The target is the beta subunit of translation initiation factor 2, part of the complex that brings initiator tRNA to the ribosome.

Target sequence: MEEYENLLNRAIDQLPPEVFEHKRFKIPKAYSDIQGNRTFIKNFKDVAEDLNRDPQHVLKFLLRELGTAGNLEGSRAILQGKFTHYLINERLEDYVEKYVICHECNRPDTKIIREDRIFILKCAACGAKAPLKPL

The starting binder has 89 residues and approaches the target with two helices.

Starting binder: GKDEKELRKVEKMLRKLFRHNFRLFNAYQYLKERKKRIKKDGGDEKEIEKIEALLEALEPILKAIKKRRKKLFRKREEIWARMAAEKRN

On the target, the site spans a largely hydrophobic helix around Tyr4 and Leu8, the stretch from Leu15 to Ile27, a mostly acidic helix from Glu90 to Lys98, and the loop from Ile101 to Pro108. All structures and changes in binding described here are computed, and none has been confirmed by measurement. Each variant is built on the best design so far, which we call the reference.

## Variant 1

The F18T+Q29D+K66I change seems to help predicted binding. In the binder's first helix, Asp29 forms salt bridges with target Arg24 and Arg107, where glutamine only grazed the latter. In the second, Ile66 settles against target Cys105 and Asn106, replacing a lysine with no stable partner. Binder Thr18 keeps phenylalanine's contact with target Ile101 but gives up Ile27 and Glu97. Charge pairing and new packing plausibly outweigh that loss, though we cannot divide the credit. All three substitutions enter the reference.

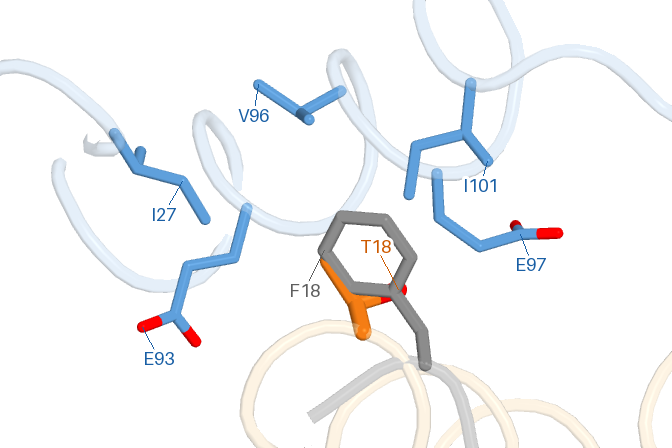
F18T, with the old side chain gray, the new one orange, and target residues including Ile27, Glu97 and Ile101 blue. Here and below, any dashes link polar atoms that lie close in one sampled model; the text counts only contacts that most of the models share.

## Variant 2

In the modelled complex, R15K+D29T+A64V is a strongly affinity-reducing change. Binder Lys15 preserves arginine's salt bridges to target Glu90 and Asp94, though not its packing, and Val64 now touches target Tyr4. Binder Thr29 still lies against target Arg24 but has no charge to pair with it or Arg107, a likely part of the cost.

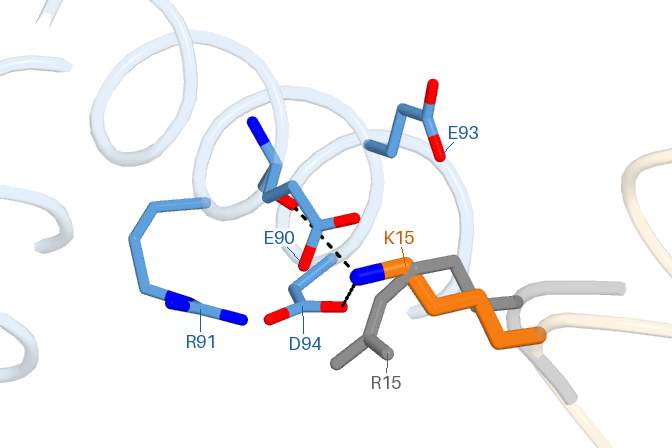
R15K beside target Glu90, Arg91, Glu93 and Asp94.

## Variant 3

Think of K16E+N21D+L58Q as a large downgrade to predicted binding. Binder position 16 is peripheral either way. Binder Asp21 still hydrogen-bonds to target Asn106 but loses the bond to its backbone, perhaps because aspartate lacks asparagine's amide donor. Binder Gln58 gains a bond to the backbone of target Ala11, yet puts a polar group against Leu15, where leucine was a natural match.

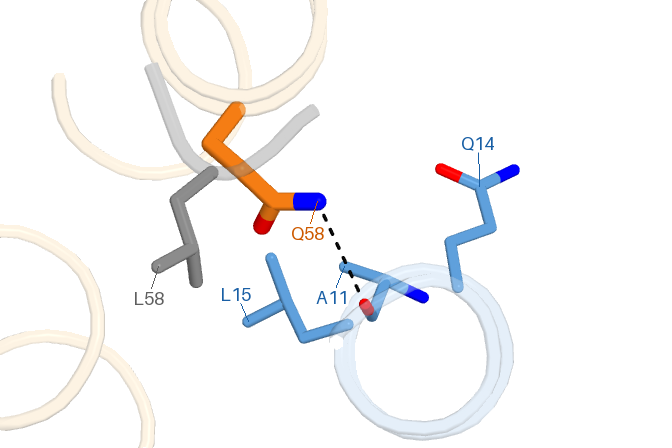
L58Q near target Ala11, Gln14 and Leu15.

## Variant 4

L14R+N26Q is worth a look, because it is predicted to impair binding severely. No reliable pose emerges, so we can only reason from the old contacts. Binder Leu14 rested on target Glu97, and binder Asn26 hydrogen-bonded to the backbone of target Arg24 and Phe25. Such bonds are sensitive to geometry, and glutamine may be too long.

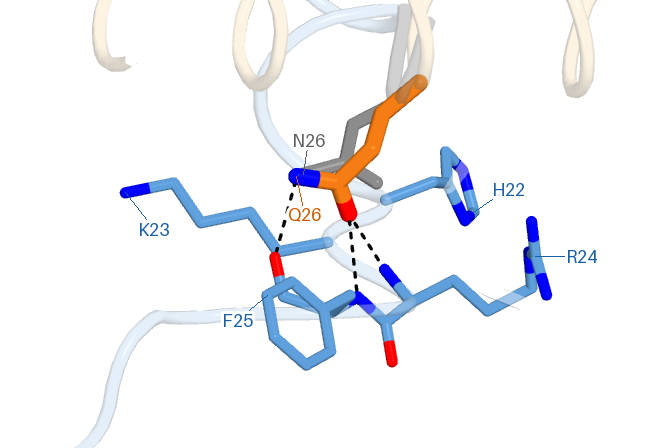
N26Q with target His22, Lys23, Arg24 and Phe25.

## Variant 5

Relative to the reference, E11N+R19L+Y30D seems to strongly disfavor complex formation in the model. Binder positions 11 and 19 give up their salt bridges to target Lys98 and Glu93, respectively. Binder Asp30 hardly reaches target Val19 and His22, which the tyrosine ring covered. Lost charge pairing and lost packing probably both contribute.

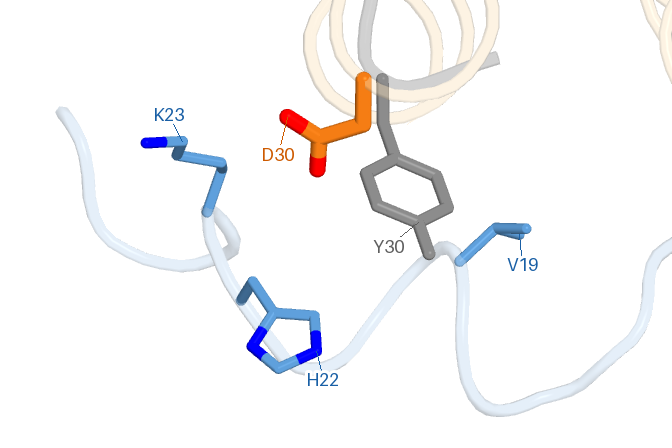
Y30D opposite target Val19, His22 and Lys23.

## Variant 6

For F25R+P60G, predicted affinity falls relative to the reference. Binder Phe25 lay against target Asn106 and Arg107; arginine finds a hydrogen bond to the Cys105 backbone but brings its positive charge close to Arg107, which is probably unfavorable. Binder Pro60 only brushed target Leu7, and glycine has no lasting contact.

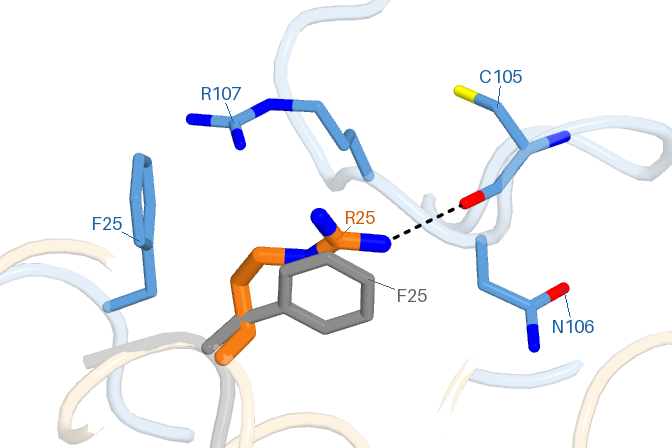
F25R beside target Cys105, Asn106 and Arg107.

## Variant 7

The R15F+F25R+R76N change seems to hurt predicted binding badly. The pose is too uncertain to read new contacts. Binder Arg15 had paired with target Glu90 and Asp94, and binder Arg76 with Glu97. Removing both charges from this acidic helix, while again placing arginine near target Arg107, is a plausible cause.

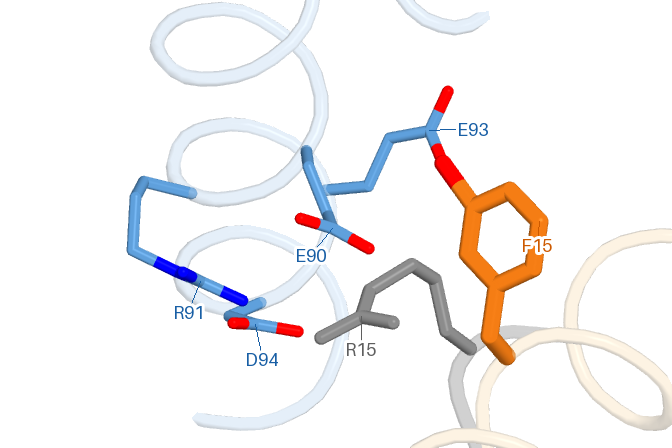
R15F with target Glu90, Arg91, Glu93 and Asp94.

## Variant 8

Y30L+A64I+F73N is predicted to be a strongly affinity-reducing change. Binder Leu30 retains tyrosine's partners, target Val19 and His22, and Ile64 reaches target Tyr4. The smaller binder Asn73 loses the packing that phenylalanine made on target His103. That may matter, but the binder's Glu11 salt bridge to target Lys98 also disappears, so the cause is hard to place.

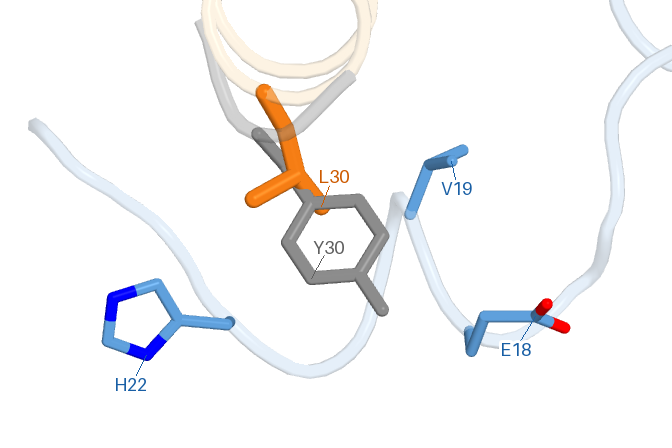
Y30L near target Glu18, Val19 and His22.

## Variant 9

Think of L14I+A27F+I61L as a major downgrade in computed binding. Binder Ile14 keeps its contact with target Glu97, while the bulky Phe27 trades target Phe20 for Leu15 and Pro16. Binder Ile61 fitted against target Tyr4, Leu7, Leu8 and Ala11, a patch leucine scarcely touches, so shape may matter here as much as hydrophobicity. The hydrogen bond from binder His20 to target Tyr4 also goes.

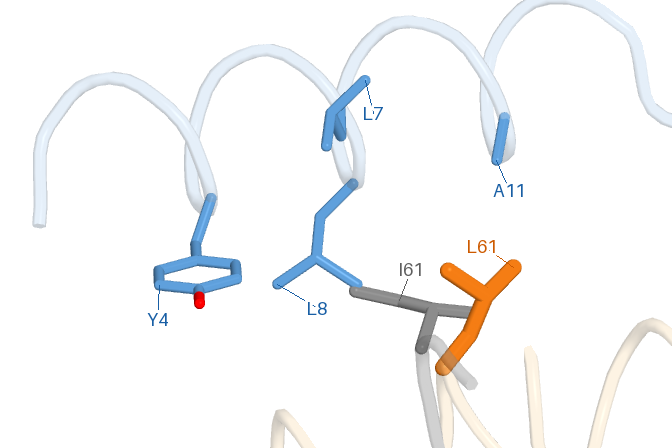
I61L facing target Tyr4, Leu7, Leu8 and Ala11.

## Variant 10

N21D+Y30F+I66M is worth a look, because it greatly impairs modelled binding. Binder Phe30 and Met66 keep their predecessors' partners. Binder Asp21 again loses the bond to the target's Asn106 backbone, and now bonds to target Tyr4, while binder His20 stops doing so. Both variants with N21D fare poorly, which casts suspicion on it without isolating it.

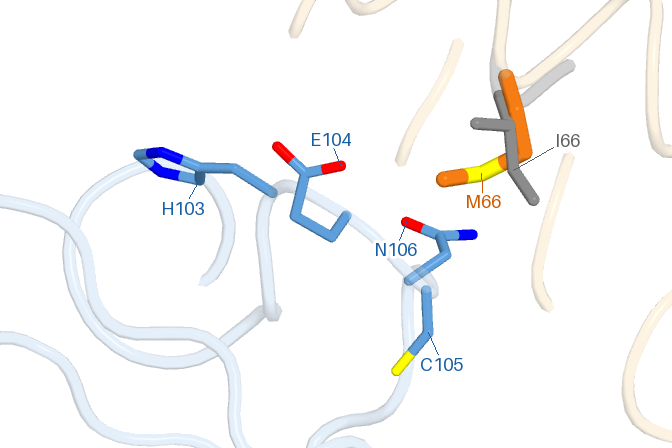
I66M along target His103, Glu104, Cys105 and Asn106.

## Variant 11

Relative to the reference, L58K+I66L+R68Y is predicted to disfavor complex formation sharply. Binder Lys58 leaves target Leu15 for Ala11 and Gln14, Leu66 stays on target Cys105 and Asn106, and Tyr68 adds target Met1 to its Tyr4 contact. Meanwhile, binder His20 and Asn21 lose their hydrogen bonds to target Tyr4 and Asn106, suggesting that the first helix sits less well.

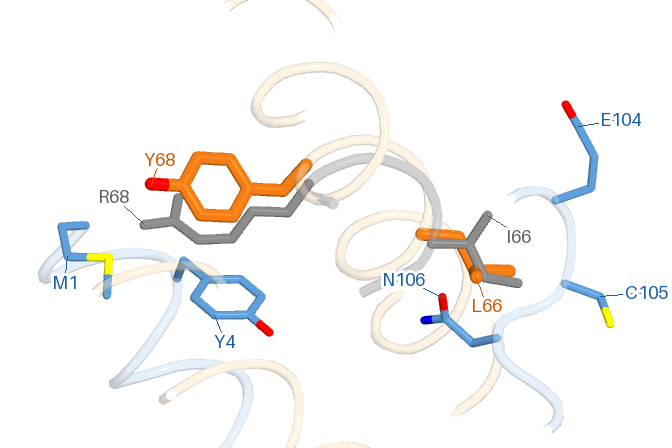
I66L and R68Y with target Met1, Tyr4, Cys105 and Asn106.

## Variant 12

For R19I+L54I, predicted affinity drops steeply. Binder Ile19 touches target Glu93 but cannot replace arginine's salt bridge. Binder Ile54 holds target Leu15 and loses Pro16, while binder Ile61 comes away from target Tyr4 and Leu8. Even a change in side-chain branching may disturb the second helix, although the lost charge could be equally responsible.

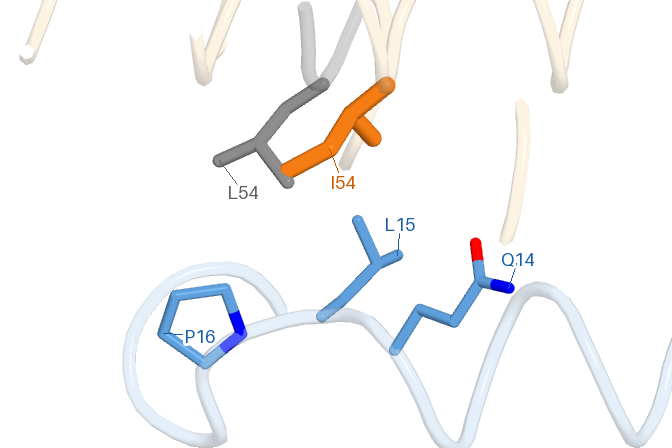
L54I beside target Gln14, Leu15 and Pro16.

## Variant 13

The L17V+F73R change seems to help binding in the prediction. Binder Arg73 keeps phenylalanine's packing on target His103, adds a hydrogen bond to it, and forms a salt bridge with target Glu97. Arginine's long stem and charged tip suit this mixed surface. Binder Val17 largely withdraws from target Tyr4, so Arg73 is the likelier source of the gain, though it is not tested alone. Both substitutions join the reference.

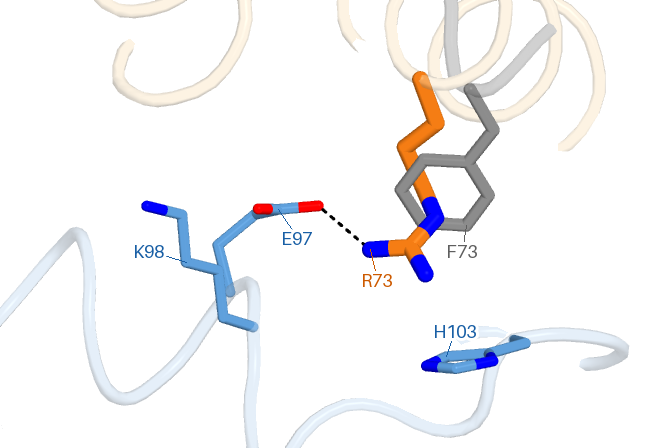
F73R with target Glu97, Lys98 and His103.

## Variant 14

In the modelled complex, V17W+N26L is a strongly affinity-reducing change. Binder Trp17 reaches target Tyr4, Glu5 and Leu8, but binder His20 loses its hold on Tyr4, perhaps crowded out. Binder Leu26 packs against target Phe25 and Pro108 yet cannot make asparagine's hydrogen bonds to the target backbone. The added hydrophobic contact apparently does not compensate.

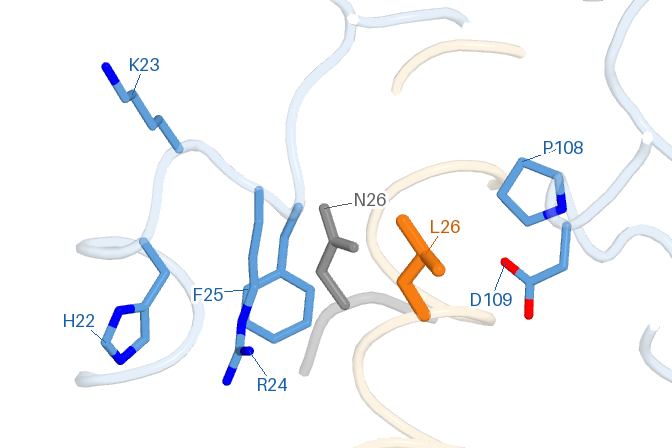
N26L near target Lys23, Arg24, Phe25 and Pro108.

## Variant 15

Think of R15D+I61F+W80Y as a large predicted downgrade to binding. Binder Asp15 replaces arginine's salt bridges with a negative charge near target Asp94, a likely repulsion. Binder Phe61 keeps isoleucine's partners, although neighboring His20 loses target Tyr4. Binder Tyr80 only skims target Lys98 and Lys133, against which tryptophan packed.

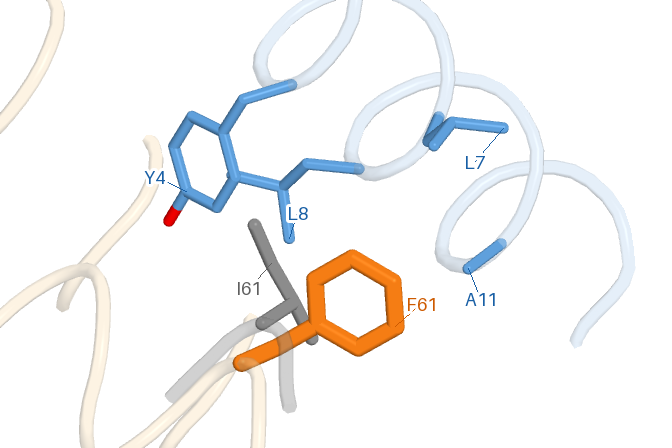
I61F against target Tyr4, Leu7, Leu8 and Ala11.

## Variant 16

A27M+Y30W is worth a look, because it hardly moves predicted binding. Binder Met27 keeps target Phe20 and exchanges Val19 for Ala11, Ile12 and Leu15. Binder Trp30 keeps target Val19 and exchanges His22 for Pro16 and Glu18. Other binder leucines lose packing, so gains and losses may cancel. The reference stays unchanged.

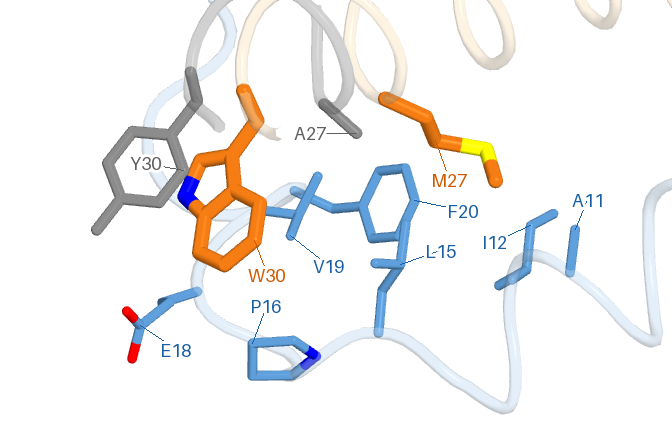
A27M and Y30W with target Ile12, Leu15, Pro16, Val19 and Phe20.

## Variant 17

Relative to the reference, L14I+R15H+V17Q seems to strongly disfavor the modelled complex. Binder Ile14 still touches target Glu97, but His15, shorter than arginine and mostly uncharged, forms no salt bridge with target Glu90 or Asp94. Binder Gln17 engages target Tyr4 while binder His20 lets go of it. Either loss could contribute.

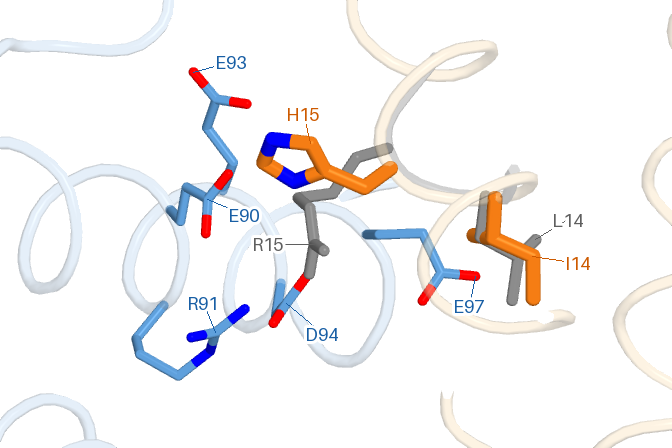
R15H and L14I opposite target Glu90, Glu93, Asp94 and Glu97.

## Variant 18

For F25I+Y28L+I66V, predicted affinity stays about level. Binder Ile25 still rests on target Arg107, Val66 still covers target Cys105 and Asn106, and position 28 had little contact to lose. Smaller hydrophobic side chains appear adequate here, but the reference is kept.

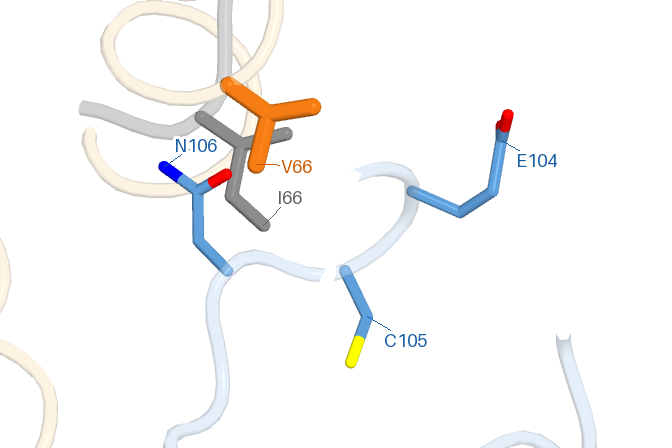
I66V beside target Glu104, Cys105 and Asn106.

## Variant 19

The A27Y+R69I+W80D change seems to hurt computed binding. Binder Arg69 paired with target Glu97 and hydrogen-bonded to Asn106 and the backbone of Glu97, Ile101 and Cys102; isoleucine can do none of this. Binder Asp80 surrenders tryptophan's packing on the target lysines, and Tyr27 shifts off target Phe20. Losing the arginine network is a plausible cause, though not an isolated one.

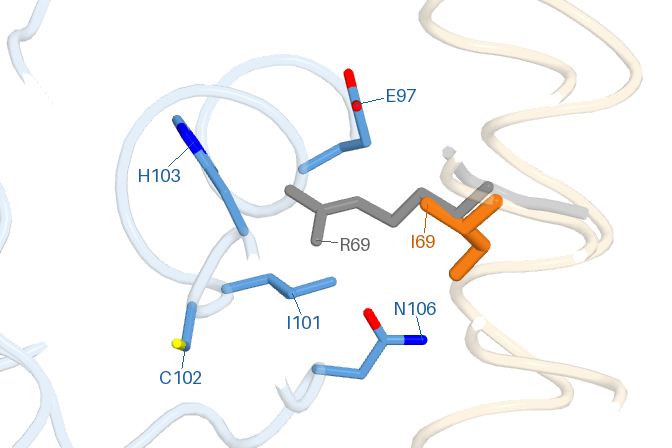
R69I with target Glu97, Ile101, Cys102 and Asn106.

## The final design and what the target wants

The best design is variant 13, carrying L17V+F18T+Q29D+K66I+F73R. It is predicted to bind far better than the starting binder, with a confidently modelled interface.

Final binder: GKDEKELRKVEKMLRKVTRHNFRLFNAYDYLKERKKRIKKDGGDEKEIEKIEALLEALEPILKAIIKRRKKLRRKREEIWARMAAEKRN

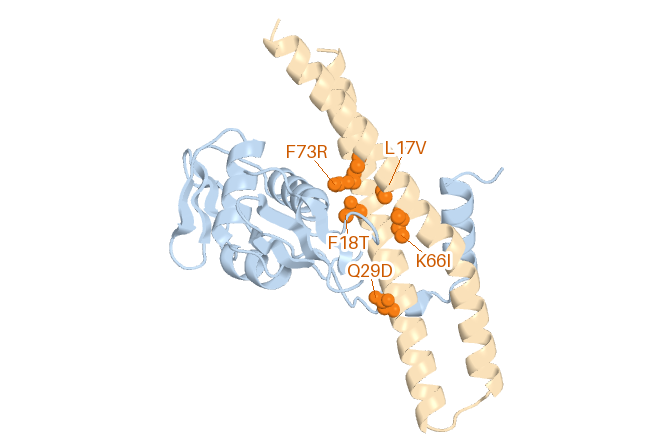
The final complex, with the target pale blue, the binder pale orange, and side chains that differ from the start as orange spheres.

Because substitutions always come in groups, the preferences at single positions are inferences. The predictions favor matched charges: arginines at binder positions 15, 19, 69, 73 and 76 facing the target's acidic helix, and aspartate at 29 facing target Arg24 and Arg107.

They also favor keeping precise hydrogen bonds, from binder Asn21 to target Asn106, Asn26 to the backbone of target Arg24 and Phe25, and His20 to target Tyr4. Every variant that loses this last bond is predicted to bind worse.

Hydrophobic side chains supply the rest. Binder Phe22, never varied, packs among target Phe25, Ile27, Val96, Ile101 and Pro108. The predictions favor isoleucine at binder position 61 against the target's first helix, leucines at 54 and 58 over target Leu15, tyrosine or tryptophan at 30 over target Val19, isoleucine or valine at 66 on target Cys105, and tryptophan at 80 against the target lysines.

They argue against removing or reversing the paired charges, placing arginine at binder position 25, putting polar residues at 58, and adding aromatic bulk at 17 or 27. Even conservative swaps deserve caution, since a side chain can keep its own contacts while those of its neighbors slip.